The surface this nanobody covered on small ribosomal subunit protein uS8c was a largely hydrophobic patch of strands and adjoining loops, bordered by lysines and by an aspartate on a helix.

Target sequence: MIYDKISDMLCRIRNAQLVKHESVHVFNTIQTRKISAILKKEGYIESFSVSPKSEKILEIRLKYLGTQKKPCITNLKRLSWPGLRFYSKYKDIPPVLNGMGVVIVSTSKGLMTDREARANKVGGELVCSIW

Starting nanobody: QVQLVESGGGMVQPGGSLRLSCAASGFTYSYTIDSWVRRAPGKGPEWVSYITSNGGRIDYADSVKGRFTISRDNAKNTLYLQMNSLKPEDTALYYCARLGWDGRRGVDLIWGQGTQVTVSS

Co-folded model of the target and the binder:
Amino acid sequence: MIYDKISDMLCRIRNAQLVKHESVHVFNTIQTRKISAILKKEGYIESFSVSPKSEKILEIRLKYLGTQKKPCITNLKRLSWPGLRFYSKYKDIPPVLNGMGVVIVSTSKGLMTDREARANKVGGELVCSIW
Amino acid sequence: QVQLVESGGGMVQPGGSLRLSCAASGFTYSYTIDSWVRRAPGKGPEWVSYITSNGGRIDYADSVKGRFTISRDNAKNTLYLQMNSLKPEDTALYYCARLGWDGRRGVDLIWGQGTQVTVSS
């Protein structure tokens, strides 16, 4: 079932990293672009862009570390589902792995990291975690 | 695998009380935020209350403050919601959810299947 585009995006990234592909294609939506922007800002991917062949496709260039080409992203987890959402206040979201990871939060001010949610003093739906 | 099972729902008259339970089994997290979320007929999910592990932080939605009390029993790994002074607008399917942290797995969110609460004359 692929009606959840965020879950689909996370799965495609995970699979592409397992085989060490340089890039992966995901559906281009407002949410997947915002998540990609957060991944780039936090240093998990090299870049992302809309595919020149289709505006419905987002191309994500994956990031690998060191001479052994370890994936920069160790884990991707979907937290809330479209029909069942978990909400939390900004001050009750503890740092993931002492700040080494992030939780993406959907707030009234848009998608942001748990750190940004605390800085803006907004709570919201816990969408996914990355580390 | 972690599992959450709700119980304690049922029919009750306005002004009555119910106590919901959410039994957790499986992997034990070092830190959790446990929540109750409800879904009324024809409406989206509404957050009700949460409690952190150890009970250090508790909060409630304005619509239930003073009437509902969240608690947990760490020895039984069970979350509770005591609902007093129930109103017809409290009619909903009540879910428990656990947001769990550990040092190797990051963050997980687990949902139960829900227990129905119906408040009517």

All complexes described here were modelled, and every binding outcome was predicted from them, with nothing measured. Numbering runs sequentially along each chain.

At the start, the binder's CDR3 lay across target K77, L79, F86 and the loop around P94. CDR1 reached target F86, D92 and P94, CDR2 faced target K89 and D92, and the framework covered target G83 to R85. Each design changed the parent sequence, meaning the best binder up to that point.

## Design 1: L99T/L109Y

Both CDR3 leucines rested on target L79 and F86, with L99 also reaching target L126. The design ranked worse and had no reliable docked arrangement. A small polar threonine may have underfilled the patch, or tyrosine may have crowded it.

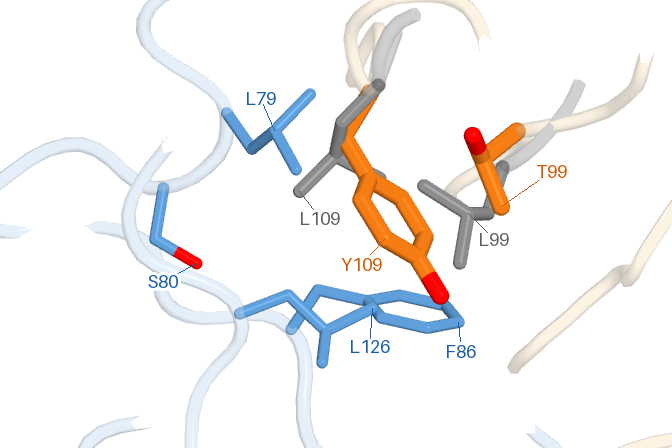
L99T/L109Y laid onto the parent's pose near target L79, F86 and L126, with old side chains gray, new ones orange and target residues blue. Here and below, any dashes link polar atoms that lie close in one sampled model; the text goes by what most predictions agree on, which may be fewer bonds.

## Design 2: R57S

In CDR2, R57 lay against target D92 and formed a salt bridge with it. Serine came out ahead in the prediction and entered the parent sequence. It hydrogen-bonded to D92, while binder Y50 gained packing on target Y87 and a bond to the target K89 backbone. The shorter side chain probably let CDR2 settle closer.

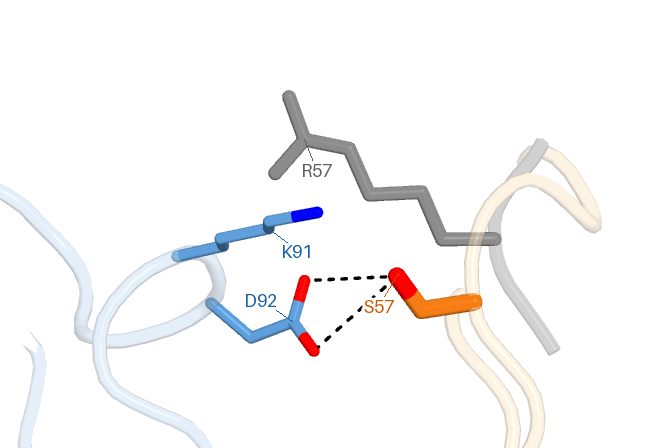
R57S beside target K91 and D92.

## Design 3: G103W/G106K

In CDR3, the G103 backbone hydrogen-bonded to target N98, and G106 grazed target V96, L97 and W131. Replacing both was predicted to be damaging. K106 leaned on target W131, but W103 found no lasting partner, and binder P45 left target L84. The loop may have needed the flexibility of one or both glycines.

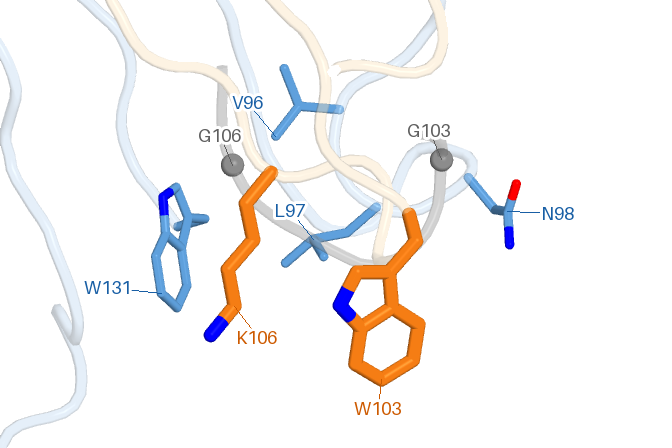
G103W/G106K with target V96, L97, N98 and W131.

## Design 4: R104S/L109P

CDR3 residue R104 only brushed target L97, whereas L109 sat on target L79 and F86. The modelled interaction got stronger, and both changes were carried forward. S104 remained peripheral, while P109 kept the leucine's partners and added target K77. Binder V37, L99 and W111 gained packing as I33, S35 and P45 lost some. Proline plausibly stiffened the loop in a useful shape, though neither change was tested alone.

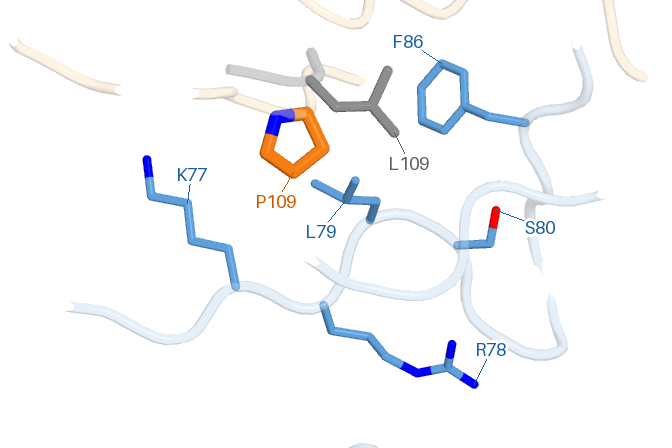
L109P against target K77, L79 and F86.

## Design 5: A97L/L99W

Both CDR3 residues touched target F86, and L99 also met target L79 and L126. This design ranked far worse. L97 additionally reached target L84 and W99 reached target P94, but binder R39 and W101 lost their hydrogen bonds to the target backbone. The added bulk probably propped the surfaces apart.

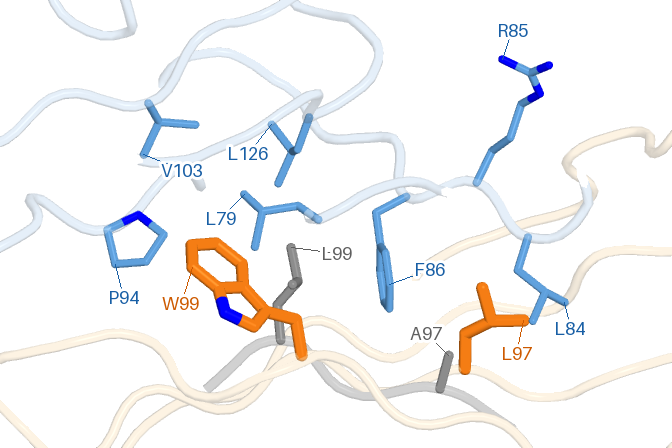
A97L/L99W among target L79, L84, F86, P94 and L126.

## Design 6: Y50W/P109F

Y50 in CDR2 lay on target Y87, S88 and D92, hydrogen-bonding to D92 and the K89 backbone. P109 in CDR3 covered target K77, L79 and F86. The pair came out far behind in the prediction, with no convincing placement. Loss of the tyrosine hydroxyl, loss of proline's rigidity or simple crowding could each have contributed.

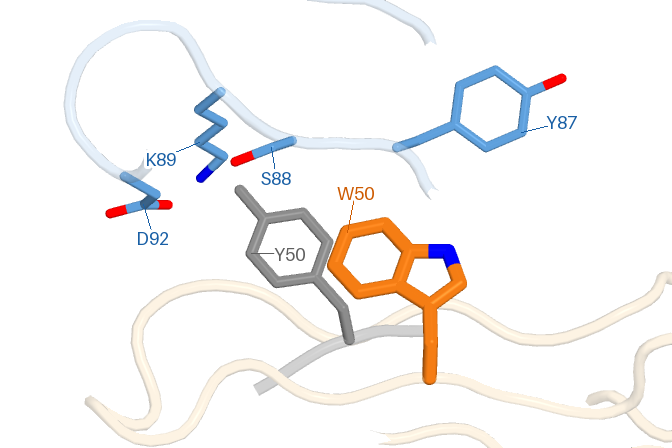
Y50W near target Y87, S88, K89 and D92.

## Design 7: W101F

W101 in CDR3 rested on target P94 and hydrogen-bonded to its backbone. Phenylalanine was predicted to be tolerated, though the parent sequence kept tryptophan. F101 packed against target P94 and V96, and binder V107 gained contact with target S129. Nonpolar packing apparently made up for a ring unable to donate a hydrogen bond.

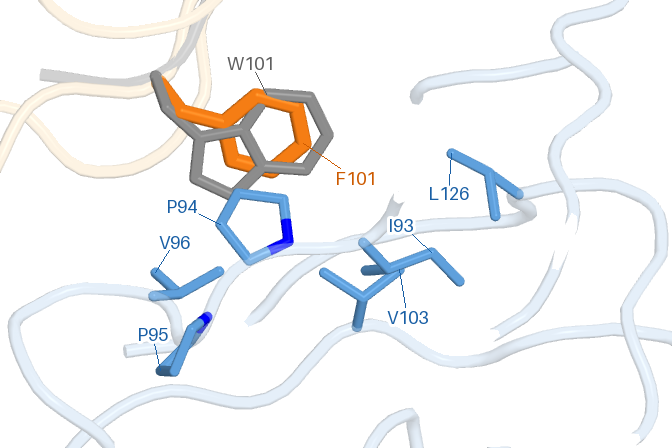
W101F beside target P94, P95 and V96.

## Design 8: Y31L/D108N

Y31 in CDR1 touched target P94 and bonded to the target D92 backbone, while D108 in CDR3 formed a salt bridge with target K77. The modelled interaction got weaker. L31 held no consistent contact, N108 scarcely reached K77, and binder L99 and W101 lost some of their interactions. Either missing polar link could have let the binder shift.

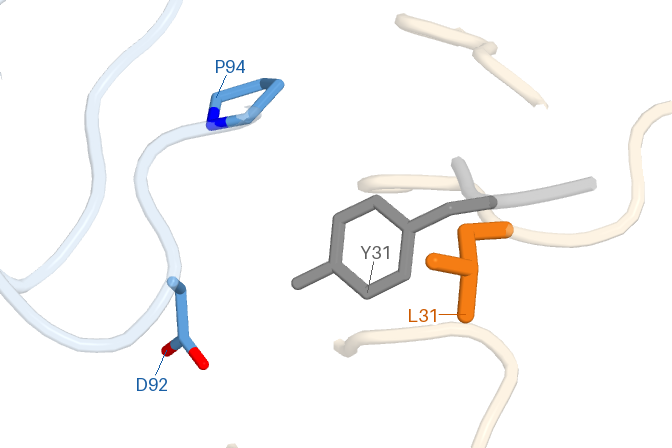
Y31L with target D92 and P94.

## Design 9: I33Y

I33 in CDR1 now lay just within reach of target F86, Y87, S88, D92 and L126. Tyrosine ranked far worse, and the binder could not be placed with confidence. The space among those residues was probably too tight for an aromatic ring.

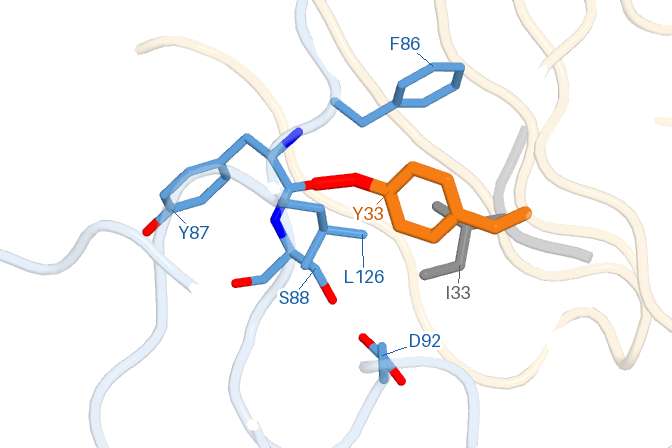
I33Y among target F86, Y87, S88, D92 and L126.

## Design 10: I33P

The same isoleucine, in light contact around target F86 and D92, became proline. This was predicted to be severely damaging, again without a dependable complex. Since proline adds no bulk, distortion of the binder's backbone was a likelier cause here.

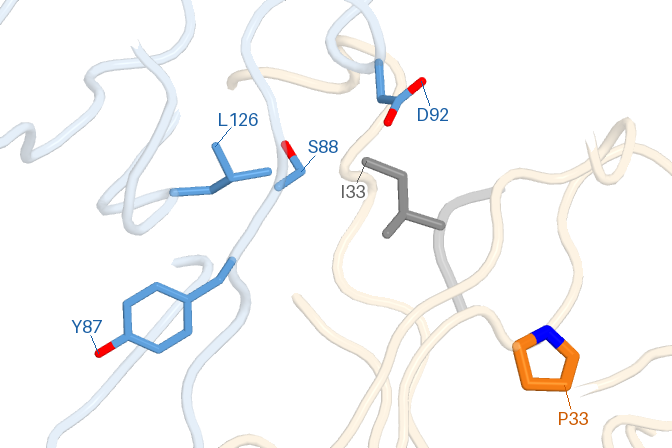
I33P laid onto the parent's pose near target Y87, S88, D92 and L126.

## Design 11: W101F/S104I

Within CDR3, W101 held target P94 through packing and a hydrogen bond, and S104 skimmed target L97. The design ranked level with the parent sequence and was not kept. F101 still covered P94, and I104 hardly engaged L97, suggesting that a hydrophobic side chain at 104 had little to bury itself against.

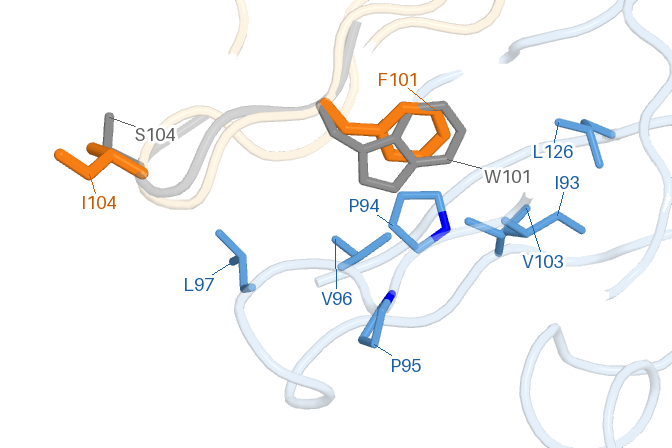
W101F/S104I along the target loop from I93 to L97.

## Design 12: V107W

V107 in CDR3 sat against target L79 and V96. Tryptophan came out behind in the prediction. It touched target L79 and P94, and its backbone bonded to target K77, but binder W101 lost its hydrogen bond and binder P109 left L79. The large ring seemed to make its contacts at its neighbours' expense.

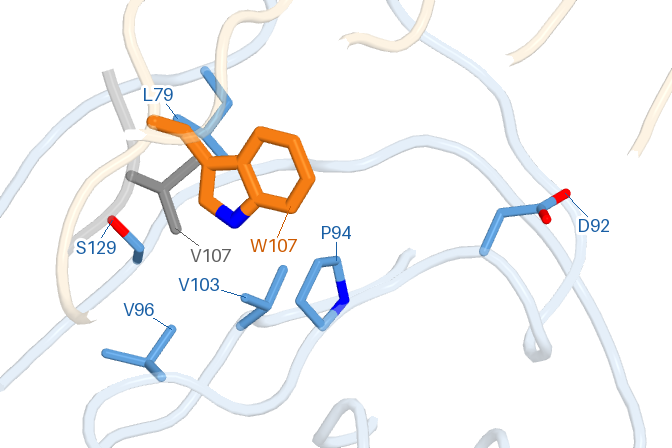
V107W among target L79, P94 and V96.

## Design 13: T52S

T52 in CDR2 packed against target D92. With serine, the modelled interaction got much weaker. S52 barely reached D92, binder L99 lost target L79 and L126, and binder W101 lost its bond to target P94. Threonine's methyl group may have helped seat the whole binder, which would explain effects as distant as CDR3.

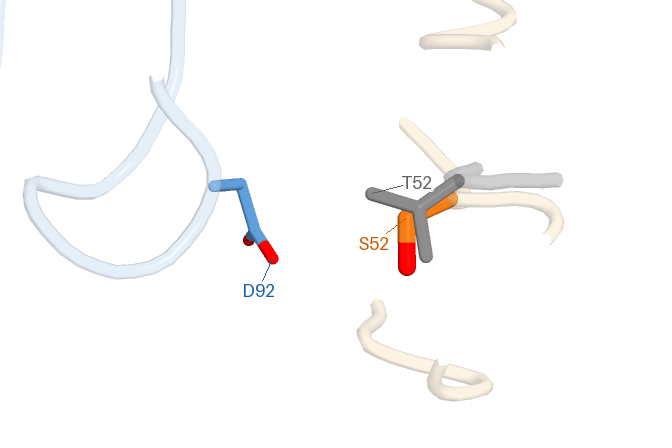
T52S next to target D92.

## Design 14: D59E/R98E

D59 in CDR2 lay against target K89, while R98 in CDR3 only grazed target F86. The design ranked far worse and yielded no trustworthy binding geometry. Those modest contacts did not explain so large a drop, although reversing a charge at the base of CDR3 might have disturbed the loop.

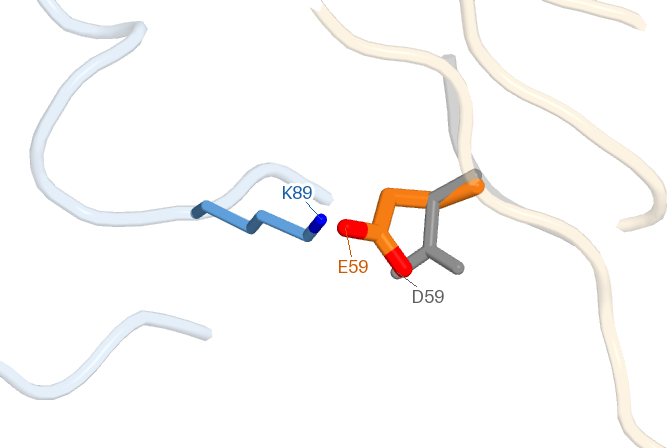
D59E laid onto the parent's pose beside target K89.

## Design 15: Y31F/Y50E

Both binder tyrosines hydrogen-bonded to target D92, with Y31 also covering target P94 and Y50 engaging target Y87 to K89. The changes were predicted to be highly damaging, and no clear pose emerged. Both hydroxyls were gone, and glutamate may also have been repelled by D92.

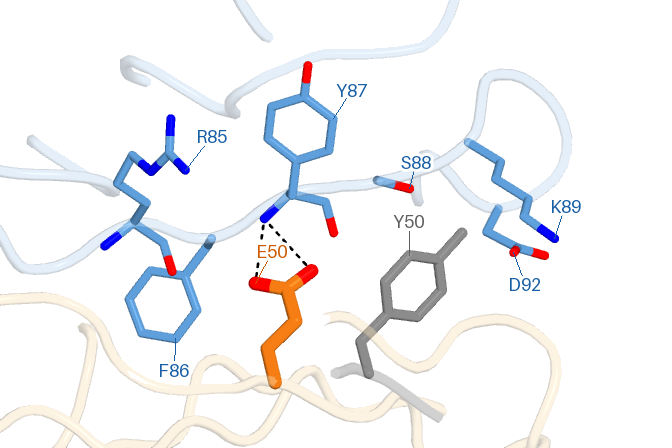
Y50E near target Y87, S88, K89 and D92.

## Design 16: W101Q

Glutamine replaced the CDR3 tryptophan that covered target P94 and bonded to its backbone. The design ranked worse. Q101 still touched P94 and bonded to the target P95 backbone, but binder L99 lost target L126, and binder V107 shifted off target V96. Given that phenylalanine was tolerated, an aromatic face probably mattered more here than a hydrogen bond.

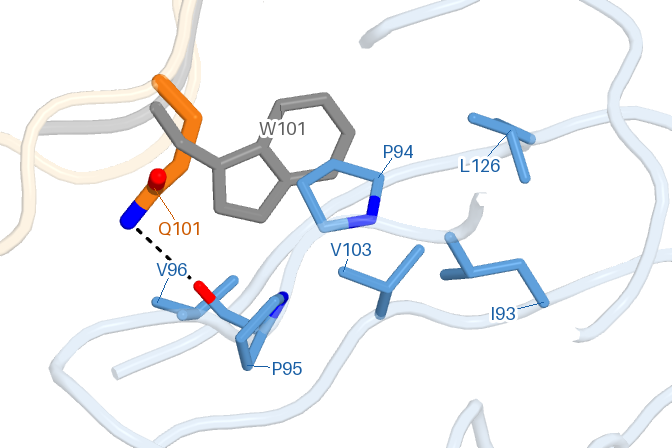
W101Q beside target P94, P95 and V96.

## Design 17: G103D/S104R

Both CDR3 residues made only glancing contact with target L97. The pair, which restored the original arginine, was predicted to be advantageous and passed into the parent sequence. Both new residues stayed marginal, R104 also brushing target W131, and binder V37 left target L84. The contacts did not explain the gain, which may have come from loop shape or charge.

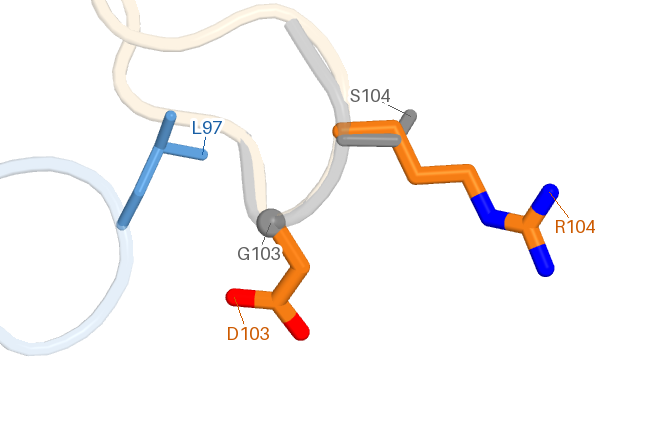
G103D/S104R near target L97.

## Design 18: Y50W/R105Y

Y50 in CDR2 packed along target Y87, S88 and D92 and bonded to target K89 and D92, while R105 in CDR3 skimmed target K77 and W131. The design came out far behind in the prediction. W50 kept the packing but neither hydrogen bond, and Y105 remained peripheral. The lost hydroxyl was the likeliest cause, although position 50 was never changed alone.

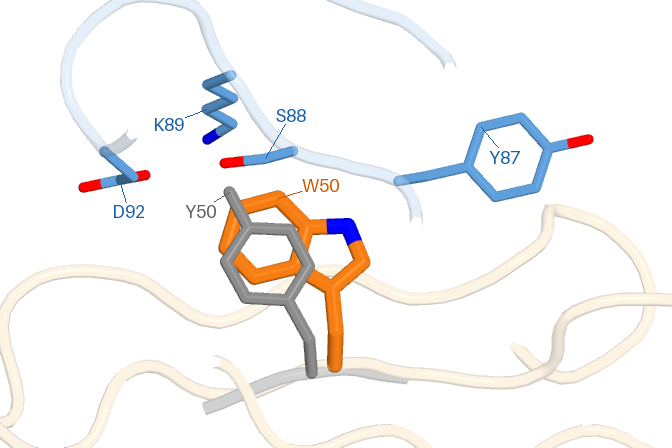
Y50W against target Y87, S88, K89 and D92.

## The resulting nanobody

Design 17 was the best overall. It differed from the start by R57S/G103D/L109P, ranked far better in the prediction, and had a confidently modelled interface.

Final sequence: QVQLVESGGGMVQPGGSLRLSCAASGFTYSYTIDSWVRRAPGKGPEWVSYITSNGGSIDYADSVKGRFTISRDNAKNTLYLQMNSLKPEDTALYYCARLGWDDRRGVDPIWGQGTQVTVSS

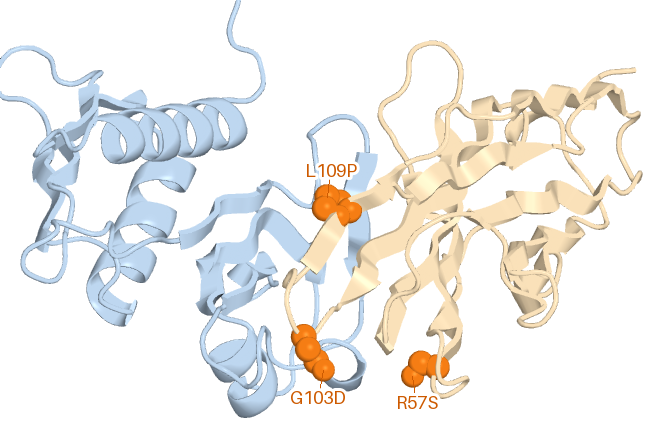
The whole final complex, with the target pale blue, the binder pale orange and the side chains of R57S/G103D/L109P as orange spheres.

The predictions favored compact nonpolar side chains over target L79 and F86, supplied by binder A97, L99, V107 and P109, and an aromatic ring at binder 101 against target P94. Around target D92 they favored a precise polar fit, with binder tyrosines at 31 and 50, threonine at 52 and a small serine at 57. Binder D108 paired with target K77, while framework R39, Y95 and W111 held the target stretch from G83 to F86. Support for binder positions 31, 50, 97, 99, 108 and 109 came only from paired changes.

Binder position 104 appeared the most permissive. The predictions argued against adding bulk over the hydrophobic patch, putting tyrosine or proline at binder 33, trimming T52, or giving up the binder's tyrosine hydroxyls near target D92. New contacts often failed to help when they displaced those of neighbouring residues.